Student: The target is a MarR family winged helix-turn-helix transcriptional regulator: MADNRKKNILRYSKYIHLKIECEINTMLAGKGITAAQSHVLMYIMEHNGEPVFSTAIHHDLNISRATVSGLIKKLRAGGYLSYEGSDDDERHKKIIATEKAYTLQQDICDCLKKIETMAFRNFTDQELDEMERLQKKMIDNTI

The starting design is a 64-residue minibinder: MTKAEELKEYLEEGNSIMDFVKKYYGIIPSYFALDRFNKAAEKKDYQAVVDLMEEFAEMMKEIQ

Modelled complex:
């Protein structure tokens, strides 16, 4: 009895992540960016115009340098990111969000808020507190 | 030509893994799927990358 609960919880976590990514992709399709691109873009925009190094993105978002580089390349090609001082400091690539990126900031925030409303519909405060506690416990076990 | 050979050439031309997945599978890779593909591509095991992409594509059919 209940021998499948751990397997189900892991499978549900994967399913939920993929569904949320699909929903973000659908909501942002008209803006020309993907969910993966939006995660990087929002991270950079949260630094209020301060330079962000690709190494910080790799570390804080927990994805490989190759993935960071590919997402930055796509976002730069789309006009959402630029390198600061690129001719003078190639060893330290500093990344900033462009004005075009800031035109999307509210749309991305609104998309993420809609996802929260949908995903946590009918949750009580007690259920949210317990879910957060249990997910943190799982995170601690996987470190 | 195999999919692995096509992927190798596509990437050598300076194109992105994200665009390959969109073109050949019609799906947008999730954040962590993209990371898995890129990690495998760094090892230049292009058949491994294609295998991961096909696994992801099958999973997406089940979710959608």
């Amino acid at each position: 009895m209940a021998d499948n609960r751990k397997k189900n919880i892991l499978r549900y976590s994967k399913y939920i992540h993929l569904k949320i990514e699909c929903e973000i992709n659908t909501m942002l399709a008209g803006k020309g960016i993907t969910a993966a691109q939006s995660h990087v873009l929002m991270y950079i925009m949260e630094h209020n115009g301060e330079p962000v190094f690709s190494t910080a993105i790799h570390h804080d978002l927990n994805i490989s340098r190759a993935t960071v580089s590919g997402l930055i390349k796509k976002l730069r090609a789309g006009g959402y990111l630029s390198y600061e001082g690129s001719d003078d400091d190639e060893r330290h690539k500093k990344i900033i969000a462009t004005e075009k990126a800031y035109t999307l900031q509210q749309d991305i925030c609104d998309c993420l808020k809609k996802i929260e409303t949908m995903a946590f519909r009918n949750f009580t405060d007690q259920e949210l507190d317990e879910m957060e506690r249990l997910q943190k416990k799982m995170i601690d076990n996987t470190i | 030509m195999t999919k692995a050979e096509e992927l190798k050439e596509y990437l050598e031309e300076g194109n992105s893994i994200m665009d390959f997945v969109k073109k050949y599978y019609g799906i947008i890779p999730s954040y962590f799927a993209l990371d898995r593909f890129n990690k495998a591509a760094e090892k230049k095991d292009y058949q491994a990358v294609v295998d991961l992409m096909e696994e992801f594509a099958e999973m997406m059919k089940e979710i959608q």

Where do they meet?

Tutor: Binder helix 3 lies against target Ala36, His39, Ile63, Ser64, Thr67 and Leu71. Helix 4 covers target Lys14, Tyr15, Leu18 and Lys19, while helix 2 reaches target Thr34 and Lys74. All structures and outcomes here are computed, with no assay behind them.

Student: Binder Ile28, in a loop, rests against target Asn25 and Thr34. With asparagine in its place, is predicted binding preserved, improved or reduced?

Tutor: Preserved, so the starting design remains the parent, the best so far on which each candidate is built. Asn28 keeps both neighbours and adds a backbone hydrogen bond to target Asn25, while binder Met18 shifts from target Thr34 to Gln37 and Lys74.

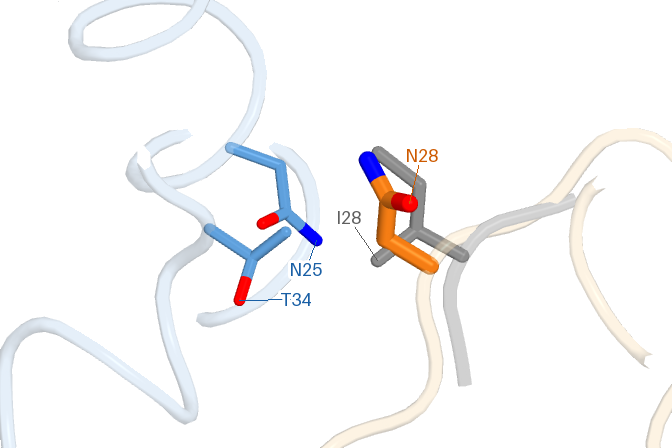
Asparagine in place of Ile28 beside target Asn25 and Thr34, with the old side chain gray, the new one orange and target residues blue. These views use one predicted model apiece and draw its polar contacts as dashes; the description keeps to bonds found in a majority of the models.

Student: Binder Met60, in helix 4, touches target Leu18. With isoleucine in its place, would the modelled complex be more or less stable?

Tutor: About equally stable, and the parent stays. Ile60 leaves target Leu18 and just grazes Cys22, suggesting that the methionine contact is dispensable.

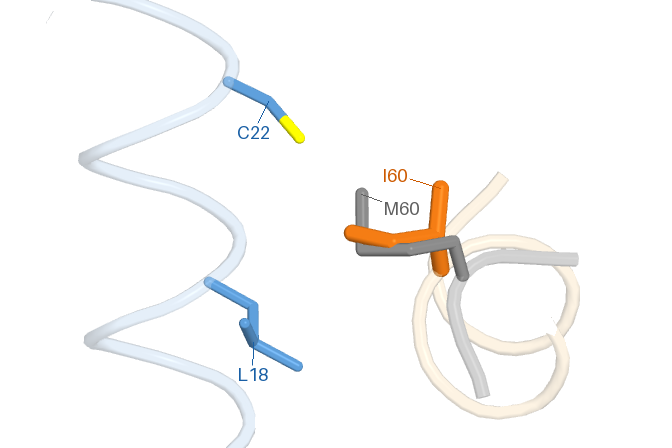
Isoleucine in place of Met60, with target Leu18 and Cys22.

Student: In helix 3, binder Tyr31 meets target Ala36, His39 and Ile63. It hydrogen-bonds to the backbone of target Leu61, and through its own backbone to target Glu21. What impact does tryptophan in its place have?

Tutor: Positive, by prediction, and this becomes the parent. Trp31 loses the bond to Leu61 but keeps the rest and adds packing against target Val40, Leu61 and Leu71. The larger ring probably suits this mostly nonpolar pocket.

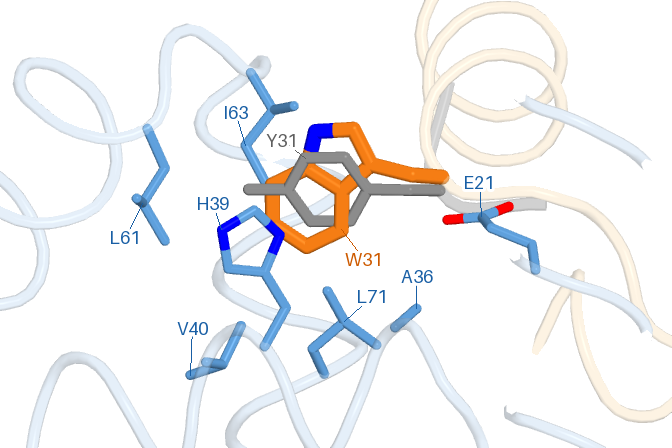
Tryptophan in place of Tyr31, with target Glu21, Ala36, His39, Val40, Leu61, Ile63 and Leu71.

Student: On this parent, does asparagine in place of Ile28, still beside target Asn25 and Thr34, strengthen or weaken the predicted complex?

Tutor: It weakens it, so Ile28 stays. Asn28 touches both residues but makes no backbone hydrogen bond here, perhaps leaving its polar group poorly compensated.

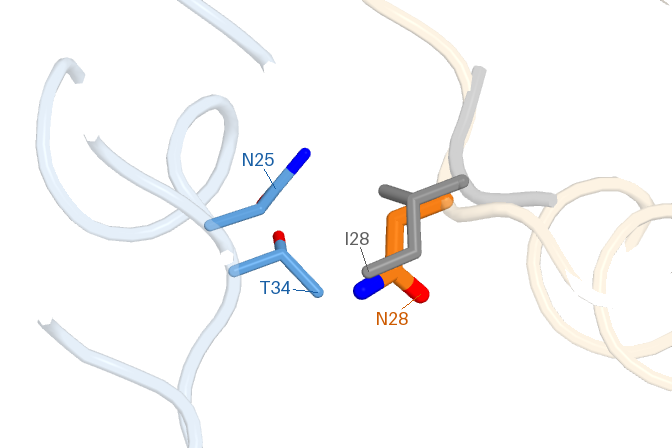
Asparagine in place of Ile28, with target Asn25 and Thr34.

Student: Binder Asp19, in helix 2, forms a salt bridge with target Lys74, and Trp31 fills its pocket. Where does a candidate with glutamine in place of Asp19 and tyrosine in place of Trp31 land?

Tutor: Far below the parent in the predictions, with no reliable placement on the target. It amounts to the starting design with a neutral residue at 19, so losing the salt bridge plausibly adds to the cost of the smaller ring.

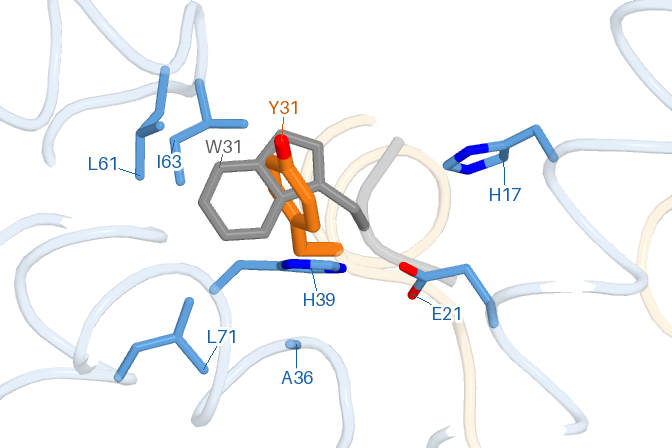
Tyrosine in place of Trp31, with target Ala36, His39, Leu61, Ile63 and Leu71.

Student: Binder Asp35, in helix 3, touches target Ile63 and hydrogen-bonds to target Ser64 and Thr67. The binder's own Ile63, in helix 4, lies on target Tyr15, Leu18 and Lys19. Do isoleucine in place of Asp35 and methionine in place of Ile63 bring a gain in binding?

Tutor: No, predicted binding falls sharply, and the docking is uncertain. Isoleucine cannot make aspartate's side-chain hydrogen bonds, a likely cost, though either mutation could be responsible.

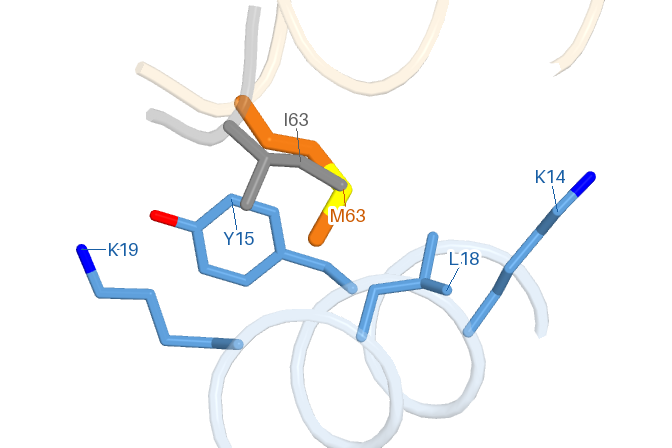
Methionine in place of binder Ile63, overlaid on the parent's pose, with target Lys14, Tyr15, Leu18 and Lys19.

Student: Binder loop residue Ser16 grazes target Lys74, and Ile28 meets target Asn25 and Thr34. How does predicted binding fare with tryptophan in place of Ser16 and histidine in place of Ile28?

Tutor: It is greatly reduced, and no dependable arrangement emerges. The loops may accommodate these rings poorly, but the two effects cannot be separated.

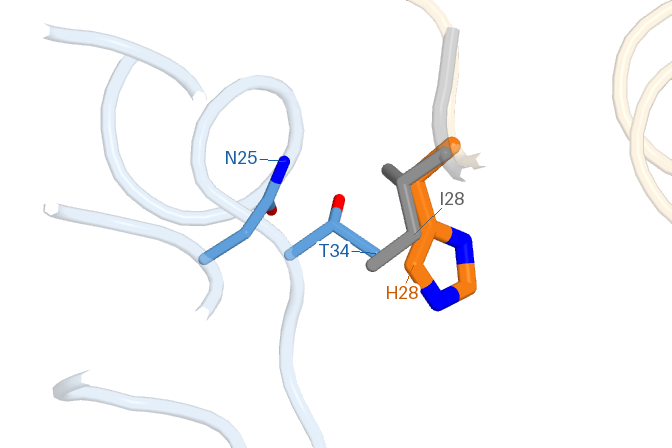
Histidine in place of Ile28, with target Asn25 and Thr34.

Student: Binder Met60 still touches target Leu18. Would isoleucine in its place make the Trp31 parent's complex more or less stable?

Tutor: About equally stable, as modelled, so it is not kept. Again Ile60 trades that contact for a light brush with target Cys22.

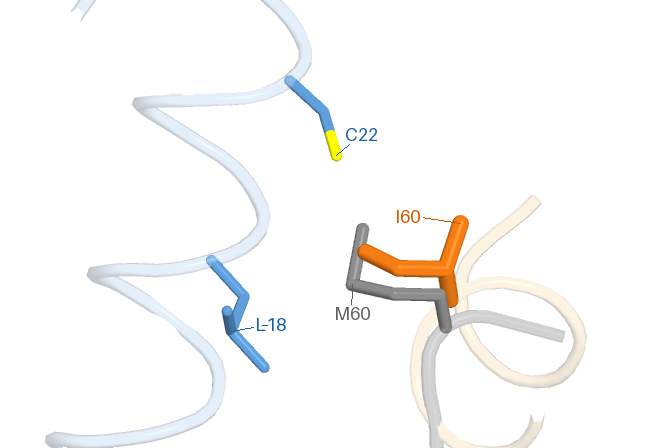
Isoleucine in place of Met60, with target Leu18 and Cys22.

Student: Binder Lys22, in helix 2, scarcely reaches target Thr34, while binder Ile63 covers target Tyr15, Leu18 and Lys19. How would you describe the impact of histidine in place of Lys22 and tyrosine in place of Ile63?

Tutor: Strongly negative, by prediction, and the binder cannot be placed with confidence. Tyrosine may be too bulky there, although the histidine could also contribute.

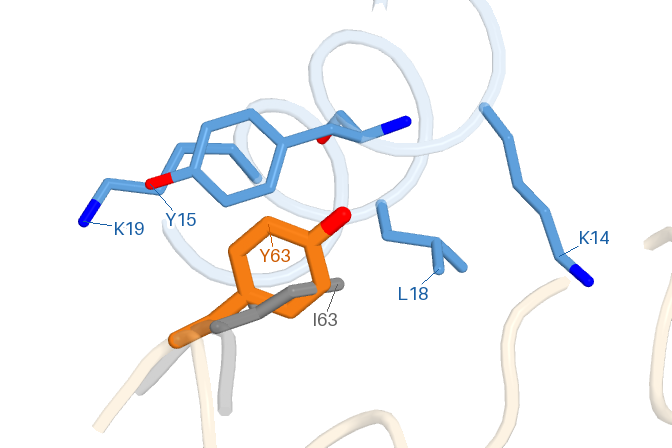
Tyrosine in place of binder Ile63, overlaid on the parent's pose, with target Lys14, Tyr15, Leu18 and Lys19.

Student: Next to the pocket-filling Trp31, binder Phe32 leans on target His17. Do leucine in place of Trp31 and glutamate in place of Phe32 strengthen or weaken the complex?

Tutor: They are predicted to strengthen it, and both enter the parent. Leu31 retains target Ala36, His39 and Ile63, while Glu32 only skims His17. Binder Asp35 gains packing against target Thr67, and Met60 moves from target Leu18 to Cys22. The mutated residues touch less than before, so their contacts do not explain the gain.

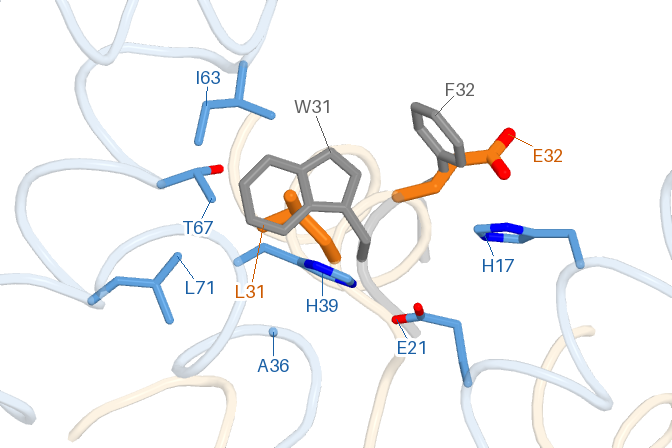
Leucine in place of Trp31 and glutamate in place of Phe32, with target His17, Glu21, Ala36, His39 and Ile63.

Student: Where does leucine in place of Glu32, which skims target His17, land relative to this parent?

Tutor: Far below it, as computed, so Glu32 stays. Leu32 finds no consistent contact with the target. The position probably favors a polar or charged side chain over a greasy one.

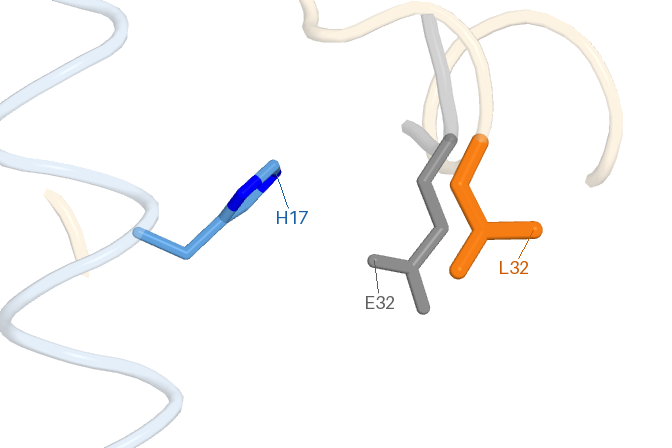
Leucine in place of Glu32, with target His17.

Student: Binder Asn38, in helix 3, touches and hydrogen-bonds to target Thr67. Is histidine in its place a gain-of-binding mutation?

Tutor: No, it brings a large predicted loss and leaves the binding geometry unresolved. The ring probably cannot reproduce the small amide's fit and hydrogen bond.

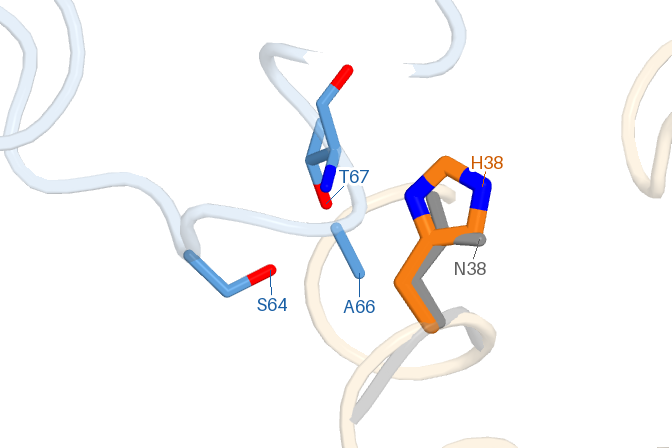
Histidine in place of Asn38, overlaid on the parent's pose, with target Ser64, Ala66 and Thr67.

Student: Binder loop residue Ser30 sits against target Glu21, and Asp35 still bonds to target Ser64 and Thr67. Is binding preserved with glutamine in place of Ser30 and valine in place of Asp35?

Tutor: It is predicted to drop steeply, with no trustworthy pose. Both candidates that make position 35 nonpolar fare badly, which points to its hydrogen bonds, though each carries a second mutation.

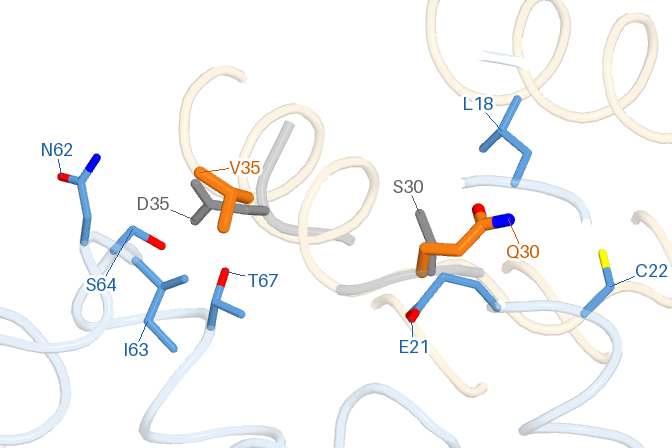
Valine in place of Asp35 and glutamine in place of Ser30, with target Glu21, Ile63, Ser64 and Thr67.

Student: With Leu31 and Glu32 in the parent, would asparagine in place of Ile28, against target Asn25 and Thr34, make the complex more or less stable?

Tutor: More stable, as modelled, and it is carried forward. Asn28 keeps both neighbours and makes the backbone hydrogen bond to target Asn25. Binder Met18 gains target Gln37 and Lys74, and binder Gln64 reaches target Cys22. Much of this also appears in the first, neutral candidate, so the benefit seems to depend on the surrounding sequence.

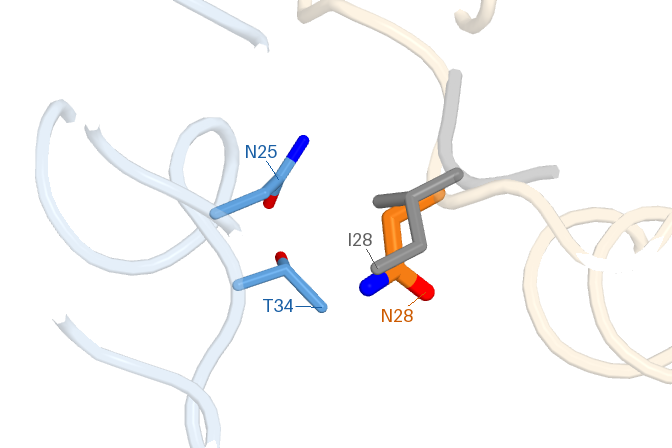
Asparagine in place of Ile28, with target Asn25 and Thr34.

Student: In helix 4, binder Phe56 grazes target Leu18, and Met60 now rests on target Cys22. What is the impact of tyrosine in place of Phe56 and isoleucine in place of Met60?

Tutor: Positive, by prediction, and both are kept. Each new residue touches what the old one did, and binder Gln64 loses target Cys22, so the contacts offer no clear reason. Ile60 is neutral on earlier parents, but that does not isolate Tyr56 here.

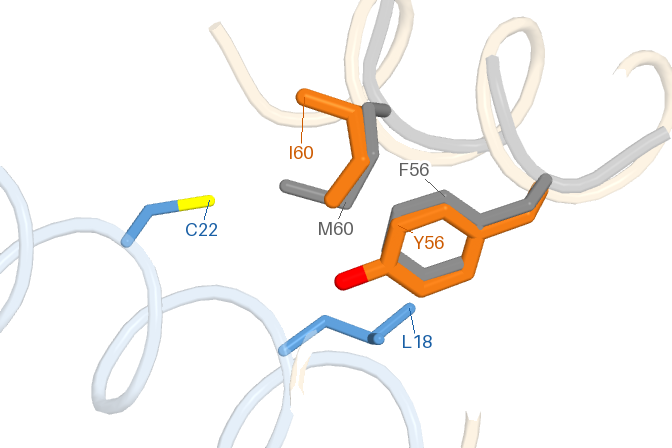
Isoleucine in place of Met60 and tyrosine in place of Phe56, with target Leu18 and Cys22.

Student: Binder Asp19 still pairs with target Lys74, and binder Ile63 with target Tyr15, Leu18 and Lys19. Do glutamine in place of Asp19 and tryptophan in place of Ile63 strengthen or weaken the complex?

Tutor: They weaken it greatly in the prediction, leaving no convincing placement. A lost salt bridge, an oversized ring or both could be the cause.

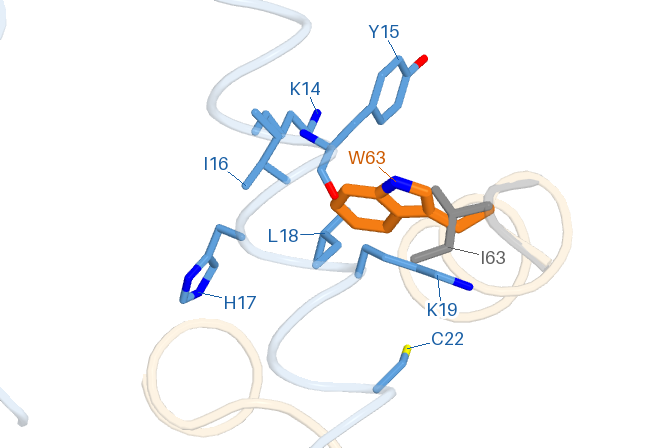
Tryptophan in place of binder Ile63, overlaid on the parent's pose, with target Tyr15, Leu18, Lys19 and their neighbours.

Student: Which design ranks highest overall?

Tutor: The one carrying Asn28, Leu31, Glu32, Tyr56 and Ile60: MTKAEELKEYLEEGNSIMDFVKKYYGINPSLEALDRFNKAAEKKDYQAVVDLMEEYAEMIKEIQ

Its predicted binding is far better than the starting design's, with a confidently modelled interface. In that model, binder Glu32 hydrogen-bonds to target His17, despite lying near the like charge of target Glu21.

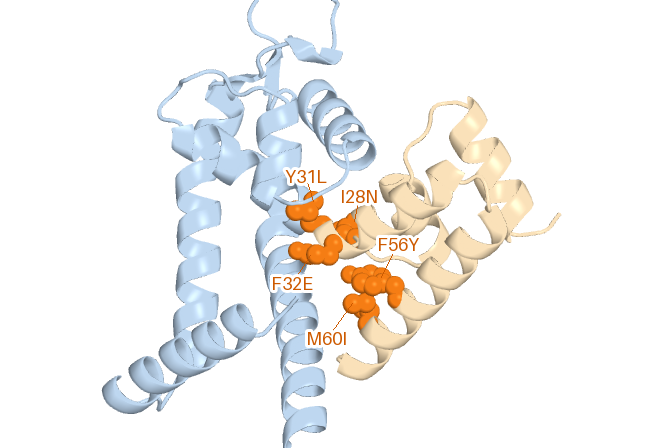
The whole final complex, with the target pale blue, the binder pale orange and side chains that differ from the start as orange spheres.

Student: What does this target want from a binder?

Tutor: The predictions favor nonpolar side chains at binder 31 and 34, facing the patch around target Ala36, Ile63 and Leu71, with glutamate at 32 near target His17. They favor keeping binder Asp35 bonded to target Ser64 and Thr67, Asn38 bonded to target Thr67, and Asp19 paired with target Lys74, while binder Met59 and Ile63 cover target Leu18. Binder Asn28 helps only once Leu31 and Glu32 are present, and Tyr56 and Ile60 are supported as a pair.

They argue against leucine at binder 32 and histidine at 38. Nonpolar residues at 35, glutamine at 19, large rings at 63, and tryptophan at 16 with histidine at 28 also look unfavorable, though that evidence comes from paired mutations.